# Reading a Minibinder Interface on a NifU Family Protein

Our target is a NifU family protein from Actinomycetes, possibly a single domain of it. The site is a mostly helical surface with an adjoining loop, where nonpolar side chains lie among several acidic ones.

Here is the target: MTLHEDLPARGLDRAFADVRTMLERDGFGADWDLDDNGGVHFRVIATVSACHECLVPEPVMMAILADALVGTGYEVASVALPGETGASEQT

And here is our starting minibinder, 91 residues long: GPLNRIPTAEEVRIEIFAYLRKNGLPYSPEDDEHREMRKRILLLFMQAFKEVRRELGPGVSDYDPKGFHLILEKALKRLVKKVRELEKALQ

The two are predicted to dock like this:
């Protein structure tokens, strides 16, 4: 009865709607996942037309995302911005 | 200066609202009563940050703490003007 009525995906999609729209204007997609501890892992995904110069640095993006979750009971655990690759993927 | 590092997301969020409060715009980062206005403020801040970064040009880097704080300082001043204009438009 109760566990499925407030699926977190619907609430989080609403919470992130304005941020997603703003990113889309600059050529970025966005998605997210929940971890086992209720943390949101948000990812910004560049399209071929992305304006990389338009992207704000991680602390600013995280501030905006954290504010979007105020009152939801979830927290932003991470933000992945395009171009943030591991220093040595092949070691 | 005493802050030779890039602030965390929480520090940025606190600074935004502390700066607005100092300028007679008493919005709180935790007050649910102002939730819609807080959302608008953070989007205006993102816009202000991008505008200032563009105007300062490639010689100022937002990966560098001094560059980040320079952009932040100017973006906060611009934000005050944007929020005052938003308040007038909503009257």
């Amino acid at each position: 009865m109760t566990l499925h009525e407030d699926l977190p995906a619907r609430g989080l999609d609403r919470a992130f709607a304005d941020v997603r729209t703003m990113l889309e204007r600059d050529g970025f997609g966005a998605d997210w996942d929940l971890d086992d501890n209720g943390g949101v892992h948000f990812r910004v995904i560049a399209t071929v037309s992305a304006c990389h110069e338009c992207l704000v640095p991680e602390p600013v993006m995280m501030a905006i995302l954290a504010d979007a979750l105020v009152g939801t009971g979830y927290e932003v655990a991470s933000v992945a911005l395009p171009g943030e690759t591991g220093a040595s993927e092949q070691t | 200066g005493p802050l030779n590092r890039i602030p965390t997301a929480e520090e940025v969020r606190i600074e935004i609202f502390a700066y607005l409060r100092k300028n007679g715009l008493p919005y709180s980062p935790e007050d649910d009563e102002h939730r819609e206005m807080r959302k608008r403020i953070l989007l205006l801040f993102m816009q202000a940050f991008k505008e200032v970064r563009r105007e300062l040009g490639p010689g100022v880097s937002d990966y560098d703490p001094k560059g980040f704080h320079l952009i932040l300082e100017k973006a906060l001043k611009r934000l005050v003007k944007k929020v005052r204009e938003l308040e007038k438009a909503l009257q």

The binder's second helix supplies most of the contacts, with help from helix 1, helix 3 and a loop. Every structure and binding outcome you will meet comes from a model, and none has been measured.

We compare each variant with the template, meaning the best design so far, and keep its swaps only when it becomes the new template. Swaps are always in the binder, and I will identify the target's residues as such.

## 1. A9S

We begin in helix 1 with A9S, which is predicted to be tolerated. Alanine rests against target P59, M62 and A63, and serine keeps those neighbours. The added hydroxyl seems small enough to fit, but brings no evident benefit, so we keep alanine.

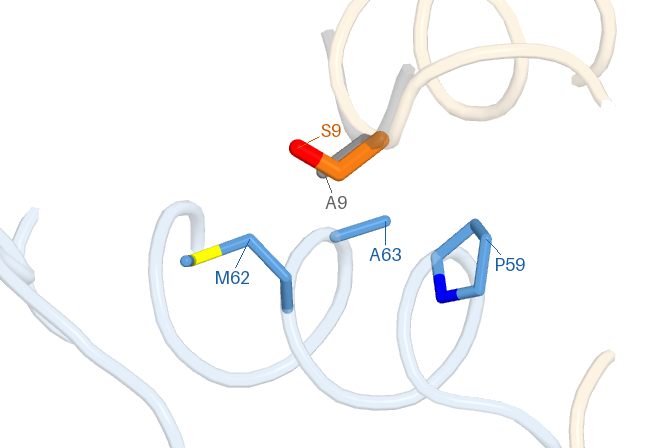
A9S beside target P59, M62 and A63, with the old side chain gray, the new one orange and the target's residues blue. Only one of the repeated predictions is pictured each time, with dashes for its possible hydrogen bonds; some don't hold up in repeat predictions, and the text doesn't count them.

## 2. F49M and K50W

Together, F49M and K50W in helix 2 are predicted to weaken binding greatly. F49 covers target P57 and V60, whereas methionine reaches only the proline. K50 forms a salt bridge with target D26 and lies along target C54 and V56, and tryptophan retains only the cysteine contact. We lose both nonpolar coverage and a charge pair, and cannot divide the blame.

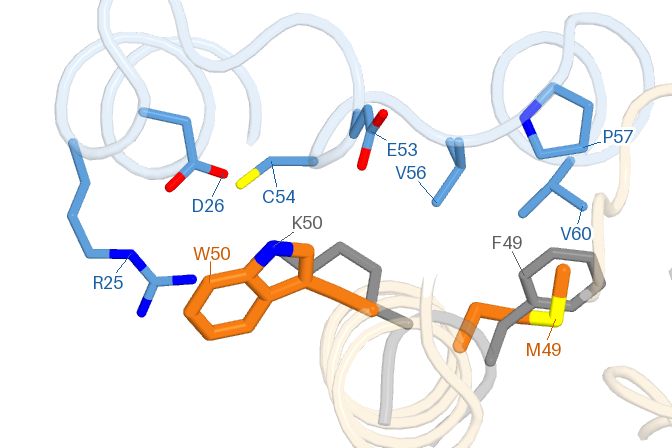
F49M and K50W with target D26, C54, V56, P57 and V60.

## 3. R35E and F49G

The variant with R35E and F49G, both in helix 2, underperforms badly in silico. R35 only grazes target A68 and V70, and glutamate finds no lasting partner. Glycine removes the ring covering target P57 and V60, and may also loosen the helix. Nearby, binder M46 gains target L23, and target V56 trades binder K50 for R53. The missing ring is the likelier culprit, although this pair cannot establish that.

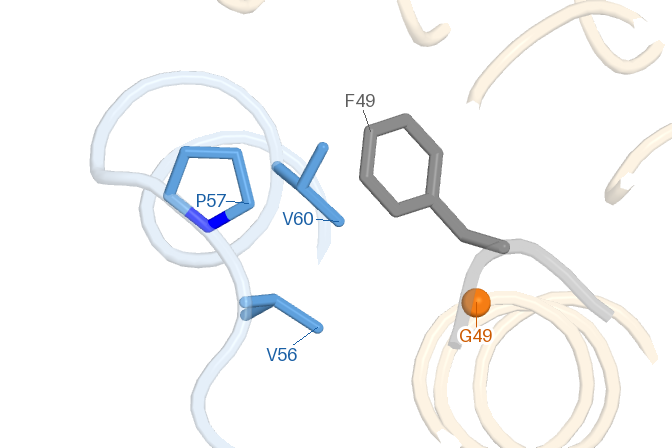
F49G opposite target V56, P57 and V60.

## 4. D62E

In the loop, D62E leaves predicted affinity about the same. Either acid sits against target P57, so the extra methylene appears to matter little. Binder R38 picks up a contact with target V70, but the template stands.

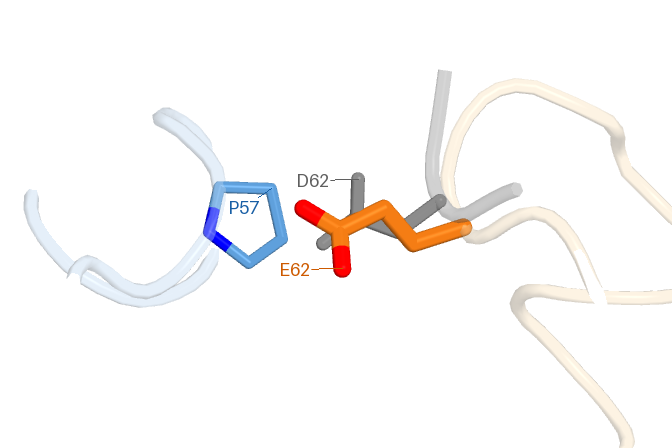
D62E next to target P57.

## 5. A9L and R38H

Combining A9L in helix 1 with R38H in helix 2 is predicted to be severely damaging. In the template, A9 fits against target P59, M62 and A63, while R38 pairs with target D67. The variant cannot be placed reliably on the target, so we have no new contacts to read. Leucine may crowd a tight space, and the shorter, mostly neutral histidine may lose the salt bridge, but both ideas are conjecture.

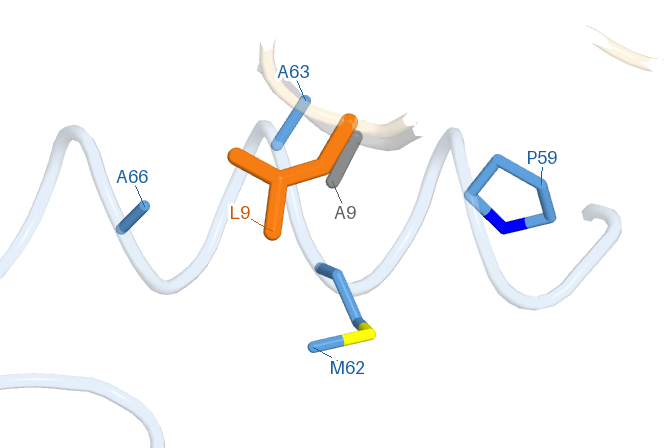
A9L with target P59, M62, A63 and A66.

## 6. R38E and L43A

With R38E and L43A in helix 2, predicted affinity decreases sharply. Glutamate puts a negative charge beside target D67, where arginine offers a salt bridge. L43 spans target D18 and M22, and alanine reaches only the methionine. Charge repulsion and thinner packing could each contribute.

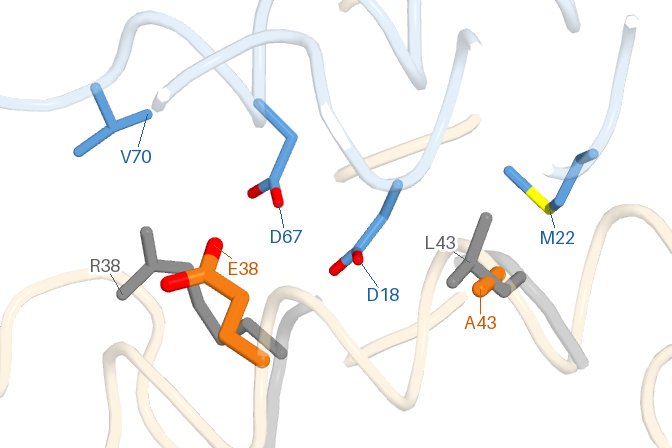
R38E and L43A with target D18, M22, D67 and V70.

## 7. F45Y

F45Y, in helix 2, performs much like the template in silico. Both rings lean on target V60, which suggests that the packing is indifferent to the hydroxyl. Binder Q47 also comes into contact with target M22. We stay with phenylalanine.

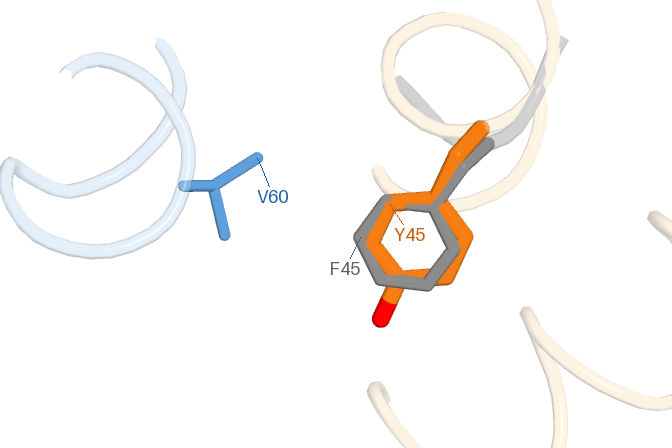
F45Y against target V60.

## 8. F68L

Over in helix 3, F68L is predicted to be tolerated. Phenylalanine covers target P57 and V60, while leucine just brushes the proline, and binder A9 loses target P59. Meanwhile, binder R38 settles against target D67 and V70, and binder F49 reaches target V56. Those gains may offset the losses, and the template is unchanged.

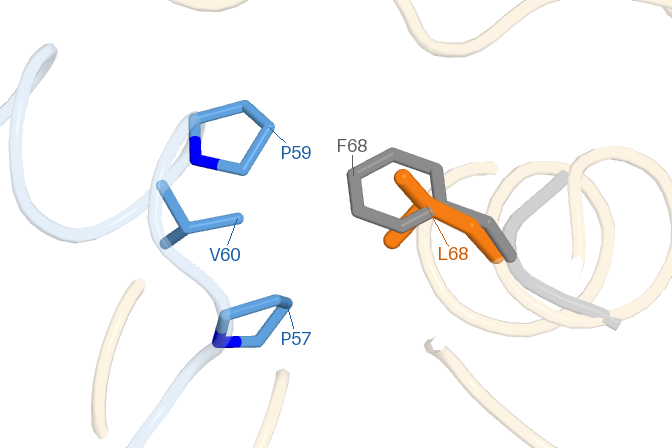
F68L near target P57, P59 and V60.

## 9. K39R and Q47E

K39R and Q47E, both in helix 2, are predicted to strengthen binding. K39 hardly reaches target D18 and D67, but arginine forms a salt bridge with target D18, plausibly helped by its longer reach and broad charged group. Q47 has no persistent contact, whereas glutamate lies against target M22. The salt bridge is an attractive explanation, though neither swap is tested alone. We carry both into the new template.

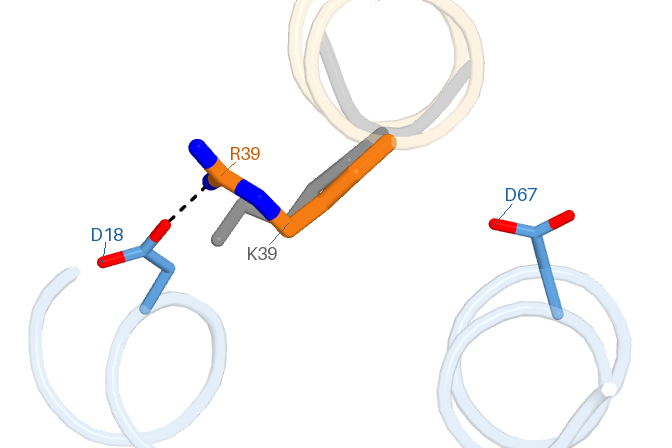
K39R with target D18 and D67.

## 10. K50R

K50R, farther along helix 2, is predicted to destabilize the complex. Arginine keeps lysine's salt bridge to target D26 and its contact with target V56. Packing against target C54 gives way to a hydrogen bond with that residue's backbone, and binder E47 loses target M22. Perhaps the bulkier tip fits less comfortably, but the contacts give no clear cause. Lysine stays.

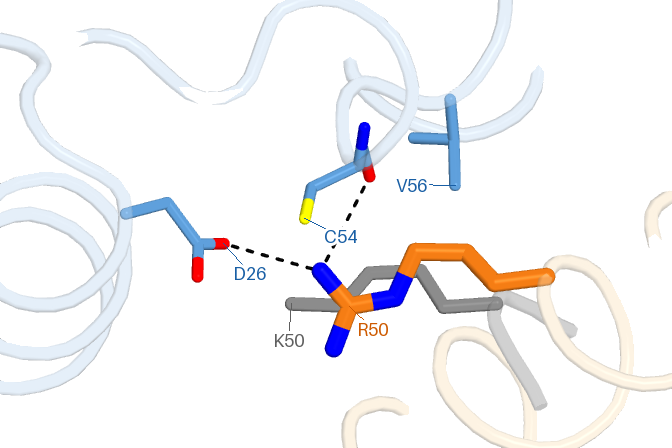
K50R beside target D26, C54 and V56.

## 11. Y63L

The loop swap Y63L is predicted to be neutral. Neither tyrosine nor leucine holds a steady contact with the target, consistent with a position outside the working interface. We do not carry it forward.

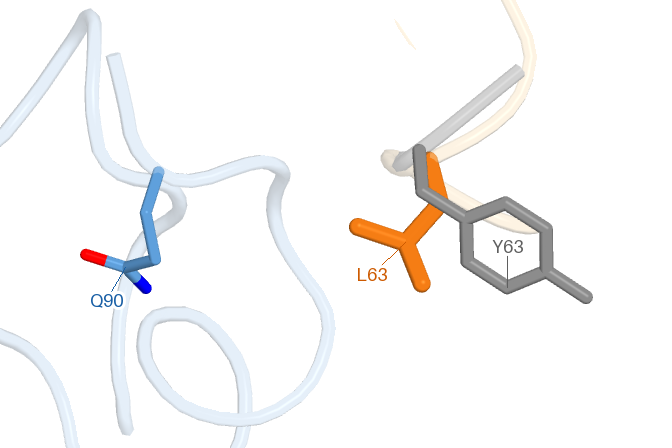
Y63L shown with target Q90.

## 12. E47D

Predicted affinity hardly moves with E47D in helix 2. Glutamate rests on target M22, and the shorter aspartate only skims it. That contact seems to be worth little, and the template keeps E47.

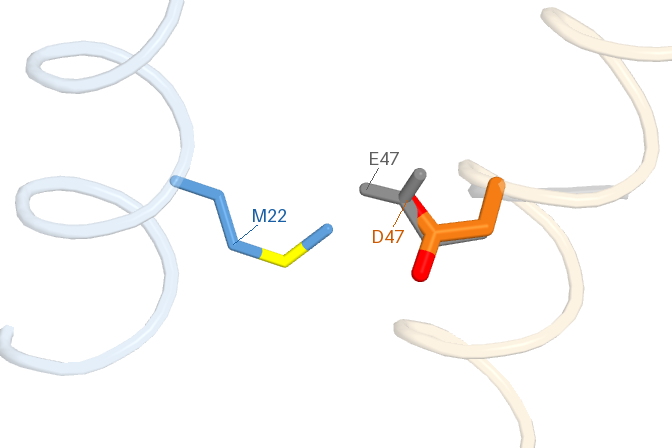
E47D near target M22.

## 13. E15A and E30D

E15A in helix 1 and E30D in a loop are together predicted to be tolerated. Position 15 has no regular partner on the target before or after. Position 30 goes from having none to a glancing touch on target V70. Both look peripheral, and we keep neither swap.

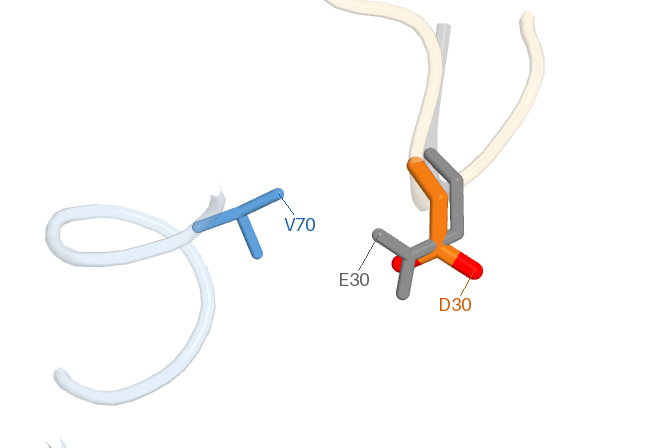
E30D with target V70.

## 14. R13K

R13K, in helix 1, outperforms the template in silico. Arginine both presses against target D67 and forms a salt bridge with it, and lysine keeps just the salt bridge. The contacts alone do not explain the gain, though a slimmer side chain may fit better at an acid that binder R38 also engages. K13 joins the template.

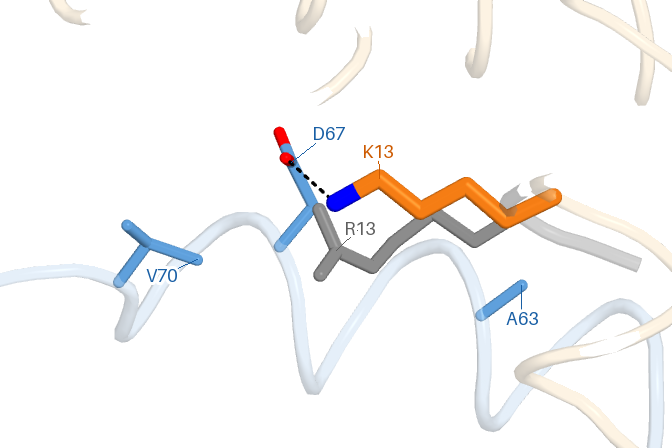
R13K beside target A63, D67 and V70.

## 15. A9G

A9G in helix 1 makes little difference to predicted binding. Without the methyl group, contacts with target P59, M62 and A63 become faint, and binder R53 loses a hydrogen bond to the backbone of target C54. Since glycine and serine both match alanine, close packing here appears to contribute little. A9 remains.

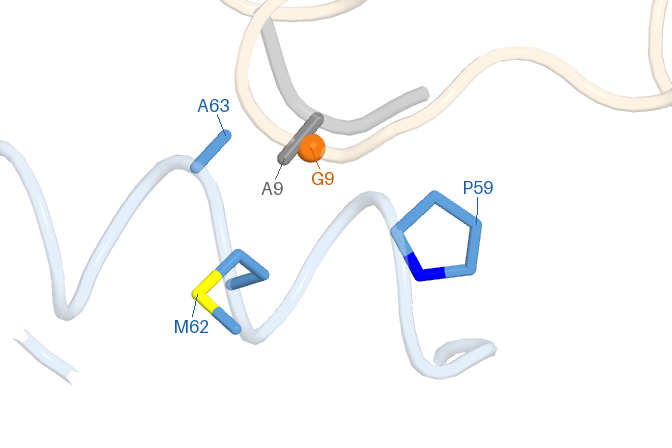
A9G facing target P59, M62 and A63.

## 16. E47D with K13 in place

On the template that now carries K13, E47D is again predicted to be tolerated. Glutamate's packing against target M22 dwindles to light touches on target M22 and R25. Aspartate forms no salt bridge with that arginine, and we keep glutamate.

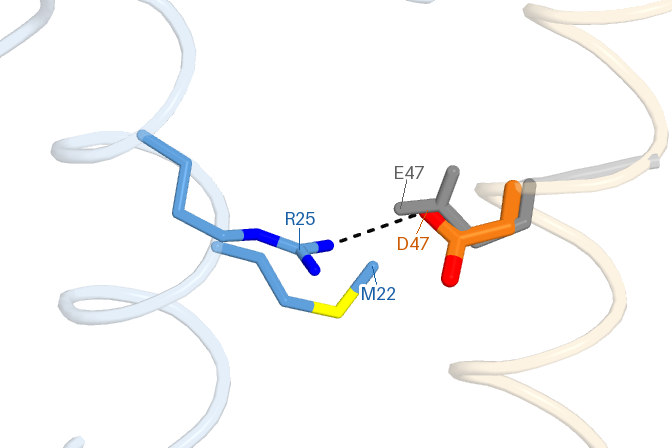
E47D with target M22 and R25.

## 17. E47I

At the same position, E47I comes out level with the template in silico. Isoleucine contacts target M22, as glutamate does, but carries no charge. The acid therefore seems dispensable, which indirectly points toward K39R as the source of the gain in variant 9. The template stays as it is.

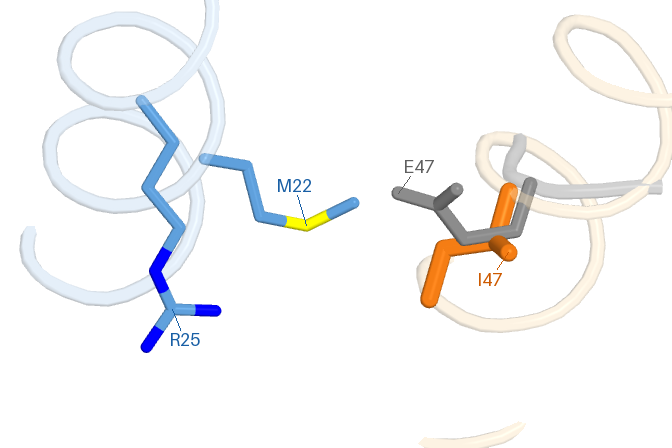
E47I alongside target M22 and R25.

## 18. K13I

Back in helix 1, K13I is predicted to weaken binding. Isoleucine gives up the salt bridge to target D67 and settles against target A63 instead. That small nonpolar contact apparently cannot replace the charge pair, so we retain lysine.

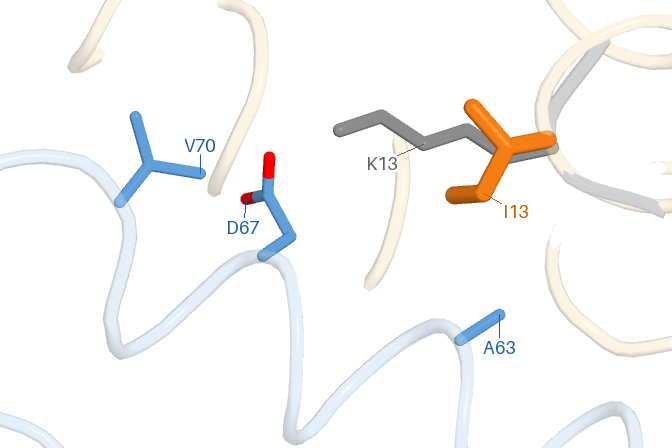
K13I near target A63, D67 and V70.

## 19. R54L

R54L, in helix 2, is predicted to be advantageous. Arginine has no stable contact here, whereas leucine nestles against target E53 and C54. Binder M46 also gains target L23 and M61. In exchange, binder E47 loses target M22, binder K50 loses target V56, and binder R53 loses its hydrogen bond to the backbone of target E53. The added nonpolar packing plausibly outweighs those losses, and L54 enters the template.

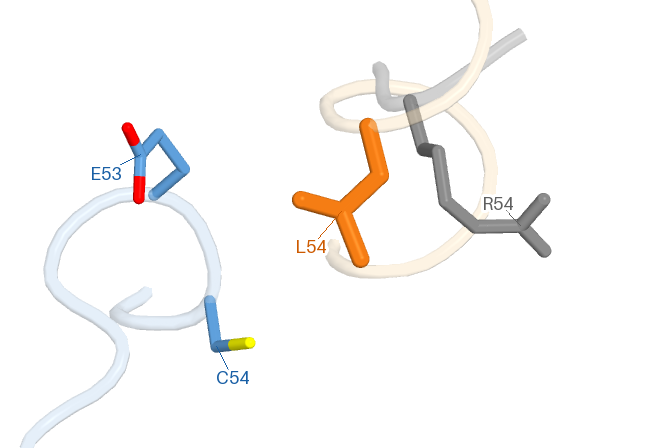
R54L with target E53 and C54.

## What the predictions favor

The best design overall is variant 19, carrying R13K, K39R, Q47E and R54L. It far outperforms the start in silico, and its interface is predicted with confidence.

Here is its sequence: GPLNRIPTAEEVKIEIFAYLRKNGLPYSPEDDEHREMRRRILLLFMEAFKEVRLELGPGVSDYDPKGFHLILEKALKRLVKKVRELEKALQ

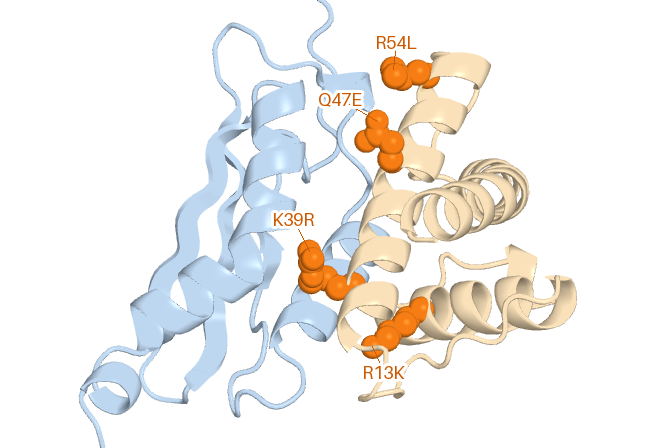
The whole final complex, with the target pale blue, the binder pale orange and the side chains that differ from the start as orange spheres.

So what does this target want? The predictions favor a nonpolar face on binder helix 2. L43 and M46 meet target M22, with M46 extending to target L23, V56, M61 and I64. Aromatic rings at binder positions 45 and 49 cover target V60, F49 also spans target V56 and P57, and leucine at 54 extends the packing to target E53 and C54.

Around that face, they favor positive charges that reach the target's aspartates: binder K13 and R38 for target D67, R39 for target D18, and K50 for target D26. Shape appears to matter alongside charge, since lysine is preferred to arginine at both 13 and 50.

Binder position 9 accepts glycine, alanine or serine, and positions 47, 62, 63 and 68 tolerate the swaps we have seen. Avoid trading the charge at 13 for a nonpolar side chain. The paired swaps, whose effects we cannot separate, also caution against bulk at 9, shrinking 43, removing the ring at 49, and giving up the positive charge at 38 or 50.